The target is the RNA polymerase-binding transcription factor DksA from Buchnera aphidicola subsp. Acyrthosiphon pisum.

Target sequence: MEKEKNKKTSSLNVLSIAGLQPYQKKIDEEYMNKDQILHFYKILETWKTQLQDEINHTLLYIQDNATNFPDPIDRATQEEEFSLDLRNRDRSRKLIKKIEITLKKIKEKDFGYCNSCSVEIGIRRLEARPTADLCIDCKTLAEIREKQMTG

Starting minibinder sequence: SEEEERRERLLKEMKREMRKALQEHRRKLRAEARAAGEPPPPERADKAEYRAMRAAMLEYAEKNNAPIEEYVAYNDRILRMIA

A model of the two together, with the target as the first chain:
């Protein structure tokens, strides 16, 4: 149960974070119409805000602990925790940058199309990975090429 | 450089034309499915869509003398993969 959910942590998490149900397609609607764009805008903005809040809370925690005078053992433990927190903050900043790029694509009306072959990425794939920039076929080709290069 | 800017402009314009061709193709598929009482077309692109995209790339290249050979070859590789 937890194993499969861990492999797909980002997909269900973003809909849950935004408090949204999966998008309900309408008859004969165009891809990335106003309703679909609003759906993904809400996902991306809410996710970005949560990541920003997590970074801000980490900064406040680090500032408070930096004024303490812990003994040598507590200080070694504290430094290890700070190292992990800094790595997590770096990952969050990189993800925020990807979200910002994706939000810019919404503004430029480029969101939802594969960067390589221009086909529609698809609503379900984007709900799982809102910052995806490749369709499943181009992603597969990229992974094949990467395996051939790295062995 | 000026040539890199020209290439980027042509690629952006070509992608816009490919999207128009895709939209028209998908409209036709939805209309056909509705007329047949079938579910809407799947989200994953099929061979017909990649062929429509290929045709749009070639039409754009002829009109603008654009160097698109690698993009056509890439598209053809996708077509072979999903055969």
């Amino acid at each position: 149960m937890e194993k499969e959910k861990n492999k797909k942590t980002s997909s269900l998490n973003v809909l849950s974070i935004a408090g949204l149900q999966p998008y309900q397609k309408k008859i004969d609607e165009e891809y990335m119409n106003k309703d679909q764009i609003l759906h993904f805008y809400k996902i991306l903005e809410t996710w970005k805000t949560q990541l920003q809040d997590e970074i801000n809370h980490t900064l406040l925690y680090i500032q408070d602990n930096a004024t303490n005078f812990p003994d040598p053992i507590d200080r070694a433990t504290q430094e290890e925790e700070f190292s992990l927190d800094l790595r997590n903050r770096d990952r969050s900043r990189k993800l925020i940058k990807k979200i910002e790029i994706t939000l810019k694509k919404i503004k430029e009306k480029d969101f939802g199309y594969c960067n390589s072959c221009s086909v529609e990425i698809g609503i379900r794939r984007l709900e799982a990975r809102p910052t995806a920039d490749l369709c499943i076929d181009c992603k597969t080709l990229a992974e094949i090429r990467e395996k051939q290069m790295t062995g | 450089s000026e040539e890199e800017e020209r290439r980027e402009r042509l690629l952006k314009e070509m992608k816009r034309e490919m999207r128009k061709a895709l939209q028209e193709h998908r409209r036709k598929l939805r209309a056909e499915a509705r007329a047949a009482g079938e579910p809407p077309p799947p989200e994953r692109a099929d061979k017909a869509e990649y062929r429509a995209m290929r045709a749009a790339m070639l039409e754009y290249a002829e009109k603008n003398n654009a160097p698109i050979e690698e993009y056509v070859a890439y598209n053809d590789r996708i077509l072979r993969m999903i055969a």

All structures and binding effects here are computed, and only experiments could confirm them.

Is swapping the binder's Tyr74 to His an upgrade over the starting design?

Prediction: No, it's a sideways move. In helix 3, the smaller ring still lies against target Ser116 and Cys138 but no longer reaches Leu141. Binder Arg77 picks up that leucine, which may offset the loss. The start remains the running best.

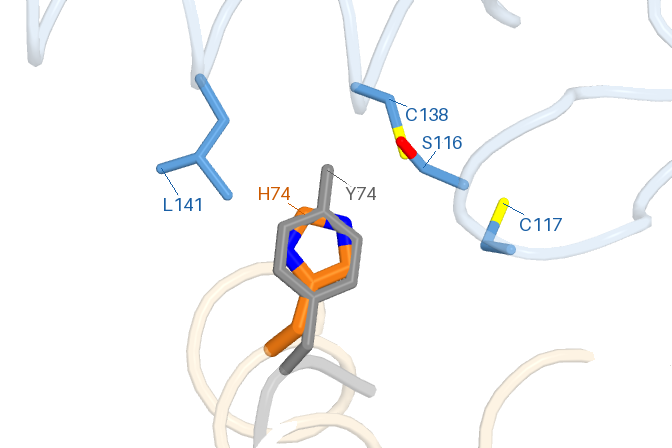
Tyr74 to His near target Ser116, Cys138 and Leu141, with the old side chain gray, the new one orange and target residues blue. Throughout, dashed lines are the polar contacts of just the one model drawn; only those that persist from model to model count as bonds in the text.

Which way does affinity shift with Ile78 to Leu and Ile82 to Leu?

Prediction: Neither way; it likely stays about the same. In helix 3, Leu78 keeps the isoleucine's contacts with target Cys117 and Leu141 and adds Asp137 and Cys138, while binder position 82 only grazes target Asp137 either way. Losses elsewhere, including a hydrogen bond from binder Arg19, may cancel the extra packing. The pair is set aside.

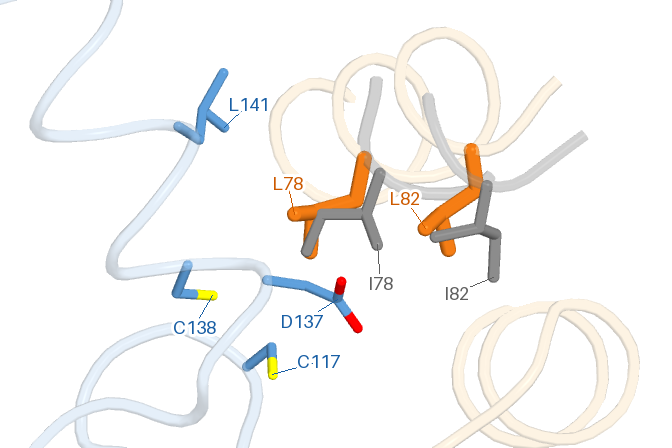
Ile78 to Leu and Ile82 to Leu, with target Cys117, Asp137, Cys138 and Leu141.

Would Gln23 to Ala with Ile82 to Leu make a stronger or weaker binder?

Prediction: Stronger. In helix 1, Gln23 brushes target Tyr113 and its replacement brushes Glu30, while Leu82 stays at the fringe of target Asp137. Such faint contacts don't explain the gain, and neither swap can be credited separately. Both enter the running best.

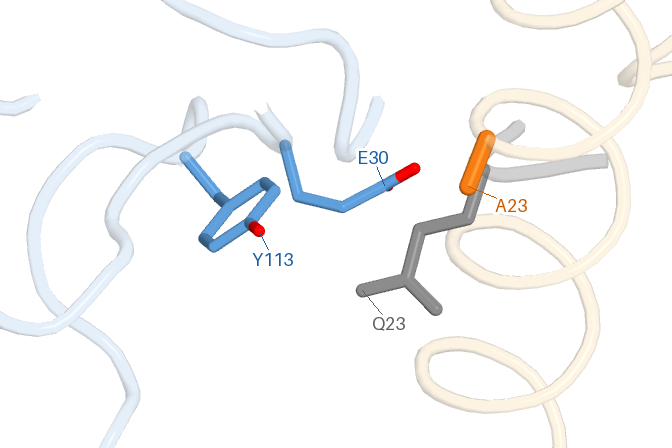
Gln23 to Ala, with target Glu30 and Tyr113.

Do Ala23 to Tyr and Tyr50 to Val give a better, worse or equivalent binder?

Prediction: A far worse binder. Tyr50 in helix 2 rests on target Cys117 and Val119, and after the swaps the binder cannot be placed reliably. Valine may be too short to replace the ring, or Tyr23 too bulky for its site. Both are dropped.

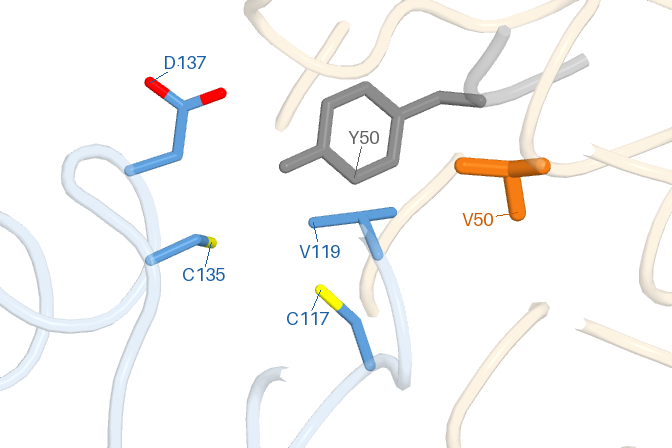
Tyr50 to Val, with target Cys117, Val119, Cys135 and Asp137.

Which label fits Tyr74 to His on the current running best: beneficial, detrimental or neutral?

Prediction: Neutral. Histidine again keeps target Ser116 and Cys138 and gives up Leu141, suggesting that this position need not reach the leucine. Tyr74 stays.

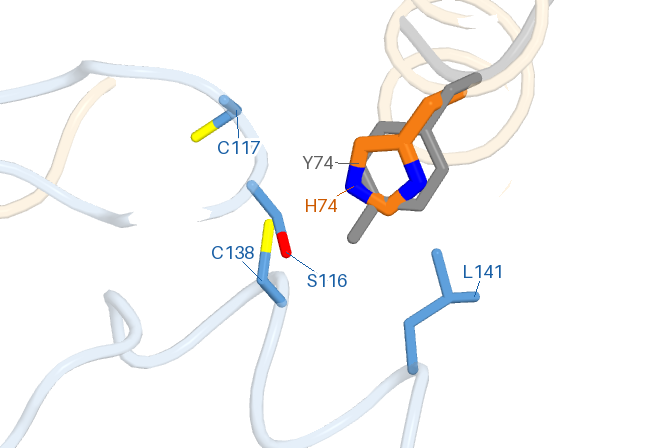
Tyr74 to His, with target Ser116, Cys117, Cys138 and Leu141.

How does Tyr74 to Phe fare compared with the running best?

Prediction: It fares worse and is not kept. Phenylalanine touches target Ser116, Cys138 and Leu141 just as tyrosine does, so local packing doesn't explain the drop. Elsewhere, binder Arg26 and Arg30 lose salt bridges to target Glu120 and Asp28. Since histidine is tolerated, a polar group on the ring may matter.

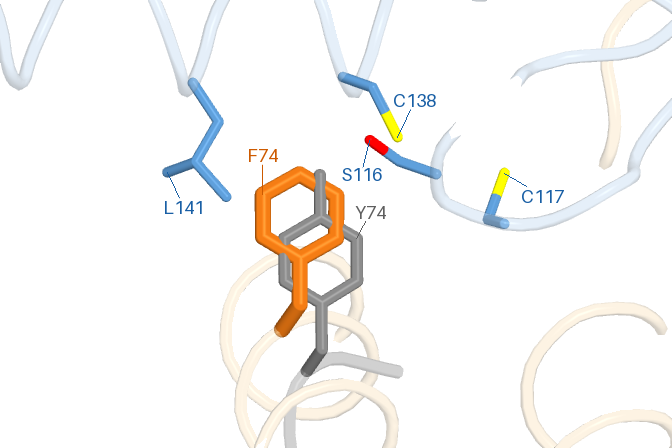
Tyr74 to Phe, with target Ser116, Cys138 and Leu141.

Is His25 to Met with Tyr74 to His an upgrade over the running best?

Prediction: Yes, a slight upgrade, and both swaps carry forward. His74 lets go of target Leu141 and binder Tyr50 gains packing against target Asp137, as happens with His74 alone. That swap is neutral by itself, which points to Met25 or the combination. Position 25 in helix 1 has no stable contact with the target before or after, so the cause is unclear.

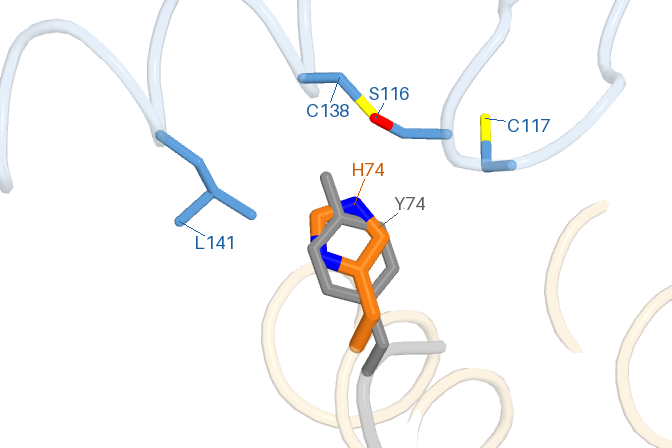
Tyr74 to His beside target Ser116, Cys117, Cys138 and Leu141.

In which direction does Arg19 to Gln shift affinity?

Prediction: Upward; it likely rises slightly. This helix 1 position stays against target Tyr113 but loses its salt bridge to Asp110. Binder Arg16 takes over the bridge and hydrogen-bonds to the backbone of target Glu108 and Lys109. A shorter, uncharged neighbor may give that arginine room to engage. Gln19 joins the running best.

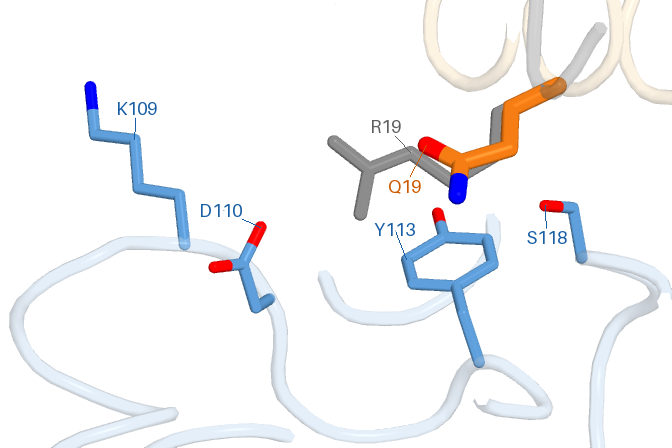
Arg19 to Gln, with target Lys109, Asp110 and Tyr113.

With Tyr50 to Ile and Arg77 to Glu, would you call the design a stronger or weaker binder?

Prediction: Much weaker. Tyr50 packs against target Cys117, Val119 and Asp137 and hydrogen-bonds to the aspartate, whereas Ile50 makes no lasting contact. Binder Arg16 also loses its bonds. In helix 3, Glu77 turns a like-charge encounter with target Arg145 into a salt bridge, but that apparently cannot cover the losses. Neither swap is kept.

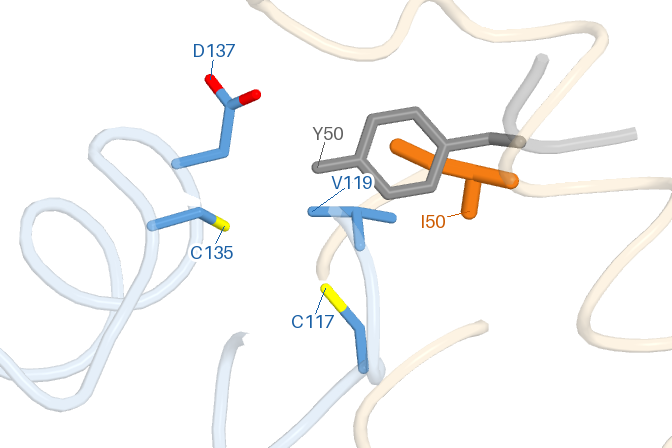
Tyr50 to Ile, with target Cys117, Val119 and Asp137.

How would you evaluate Glu43 to Trp: better binder, worse binder or equivalent?

Prediction: A far worse binder. From its loop, Glu43 forms a salt bridge with target Lys25 and hydrogen bonds with the backbone of Ile123 and Arg124. With tryptophan, no dependable bound arrangement emerges, plausibly because a bulky, neutral ring cannot replace a carboxylate in either role. Glu43 stays.

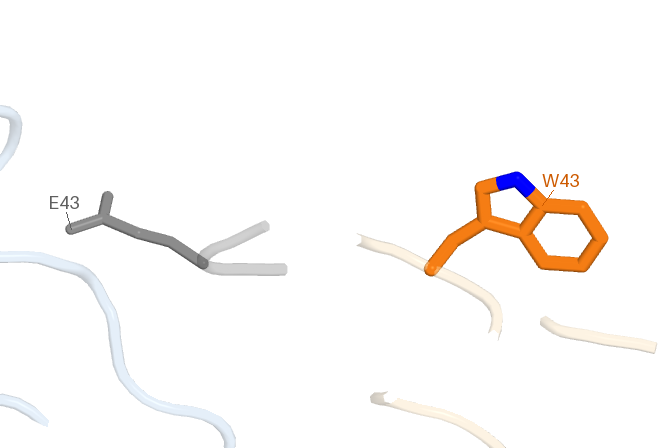
Glu43 to Trp, with the old binder laid onto the new pose.

Is Leu22 to Gln beneficial, detrimental or neutral?

Prediction: Slightly beneficial. In helix 1, glutamine preserves leucine's packing against target Val119 and Glu120, and its amide adds a hydrogen bond to that glutamate's backbone. Gaining a polar bond while keeping this packing probably accounts for the edge. Gln22 enters the running best.

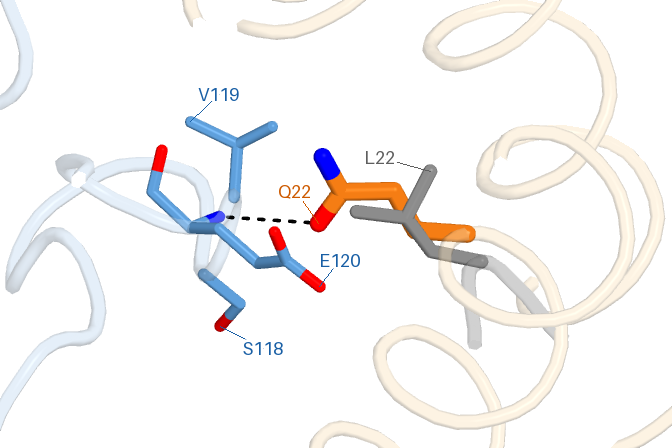
Leu22 to Gln, with target Ser118, Val119 and Glu120.

How does Lys15 to Tyr fare against the target?

Prediction: It fares far worse than the running best. Lys15 in helix 1 leans on target Ser118, while the tyrosine design has no trustworthy docked position. A rigid ring may not fit where a flexible chain does, or the positive charge may matter. Lys15 stays.

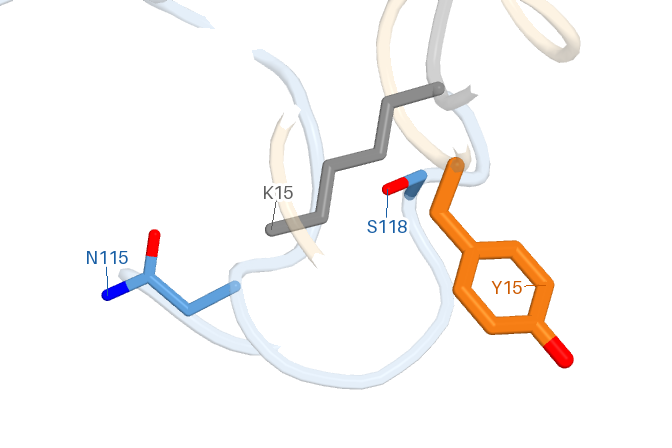
Lys15 to Tyr, with target Asn115 and Ser118.

Is Tyr50 to Lys with Ile78 to His an upgrade for binding?

Prediction: No, it's a large downgrade. Lys50 still touches target Val119 and trades tyrosine's packing and hydrogen bond at Asp137 for a salt bridge. His78 shifts from target Cys117 and Asp137 to Ser116, Cys138 and Leu141, hydrogen-bonding to the serine. The new polar bonds may be poor compensation for aromatic and nonpolar packing, though neither swap can be blamed alone. Both are dropped.

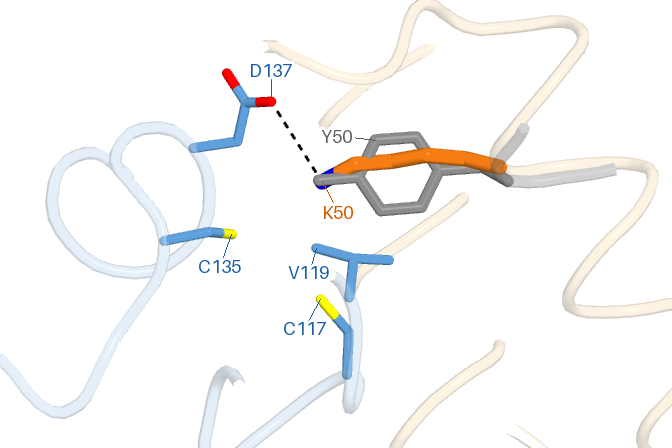
Tyr50 to Lys, with target Cys117, Val119 and Asp137.

Which way do Gln19 to Phe and His74 to Asn move affinity?

Prediction: Downward; it likely drops. Phe19 keeps target Tyr113 and adds Asp110 and Ser118. Asn74 hydrogen-bonds to target Ser116 but gives up histidine's packing against Ser116, Cys117 and Cys138, and binder Gln22 loses its hold on target Glu120. The missing ring is a possible cause, but the swaps are not tested apart. The running best is unchanged.

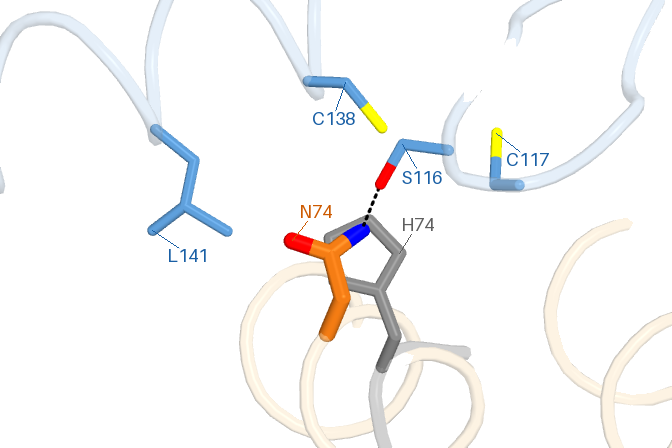
His74 to Asn, with target Ser116, Cys117 and Cys138.

If Gln19 were swapped to Tyr, would the binder be stronger or weaker?

Prediction: Neither; it is comparable to before. Tyrosine keeps target Tyr113, reaches Ser118 and hydrogen-bonds to Asp110. The added contacts bring no clear gain, although the position appears to have room for a ring. Gln19 stays.

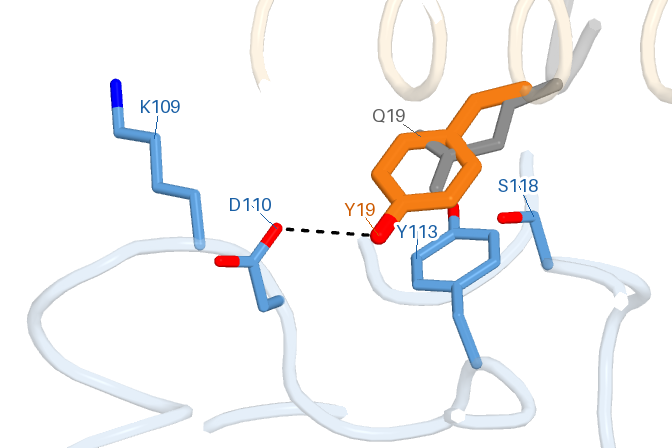
Gln19 to Tyr, with target Asp110, Tyr113 and Ser118.

Do Ala45 to Ile and Met53 to Arg make the design better, worse or equivalent?

Prediction: Far worse. Ala45 in the loop skims target Val119 and Asp137, and Met53 in helix 2 covers target Ser118 and Val119. The swapped design finds no convincing fit. Crowding by isoleucine or a charge beside the target's valine could each be responsible, and neither swap is kept.

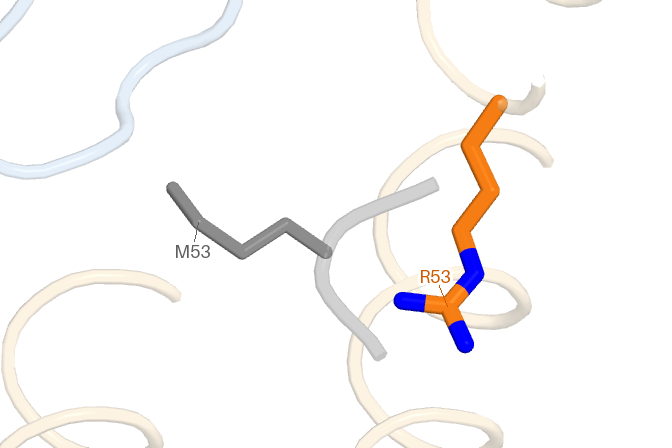
Met53 to Arg, with the old binder laid onto the new pose.

Which design comes out best overall?

Prediction: The one carrying Arg19 to Gln, Leu22 to Gln, Gln23 to Ala, His25 to Met, Tyr74 to His and Ile82 to Leu. It ranks far above the start, and its interface is modelled with confidence.

Its sequence: SEEEERRERLLKEMKREMQKAQAEMRRKLRAEARAAGEPPPPERADKAEYRAMRAAMLEYAEKNNAPIEEYVAHNDRILRMLA

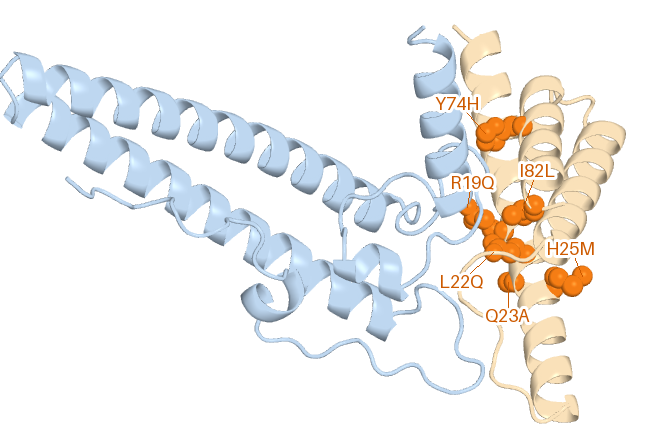
The whole final complex, with the target pale blue, the binder pale orange and side chains that differ from the start as orange spheres.

What does this target want from a binder?

The predictions favor packing over the target's Ser116 to Val119 loop and its Asp137 to Leu141 helical stretch, supplied by binder Tyr50, Met53, His74, Ile78 and Met81. They prefer tyrosine at position 50, offering both a ring and a hydrogen bond, and a ring with a polar group, histidine or tyrosine, at 74. Either isoleucine or leucine appears to serve at 78.

Around that patch, they favor matched charges and bonds to the target's backbone. Binder Glu43 pairs with target Lys25, while binder Arg16, Arg26, Arg34 and Arg44 meet target Asp110, Glu120, Asp28 and Asp137, respectively. Glutamine has a slight edge at binder position 22, and glutamine or tyrosine suits 19.

The predictions argue against tyrosine at binder position 15, tryptophan at 43 and phenylalanine at 74. On the less direct evidence of paired swaps, they also discourage replacing Tyr50, removing the ring at 74, or combining bulk at 45 with a charge at 53.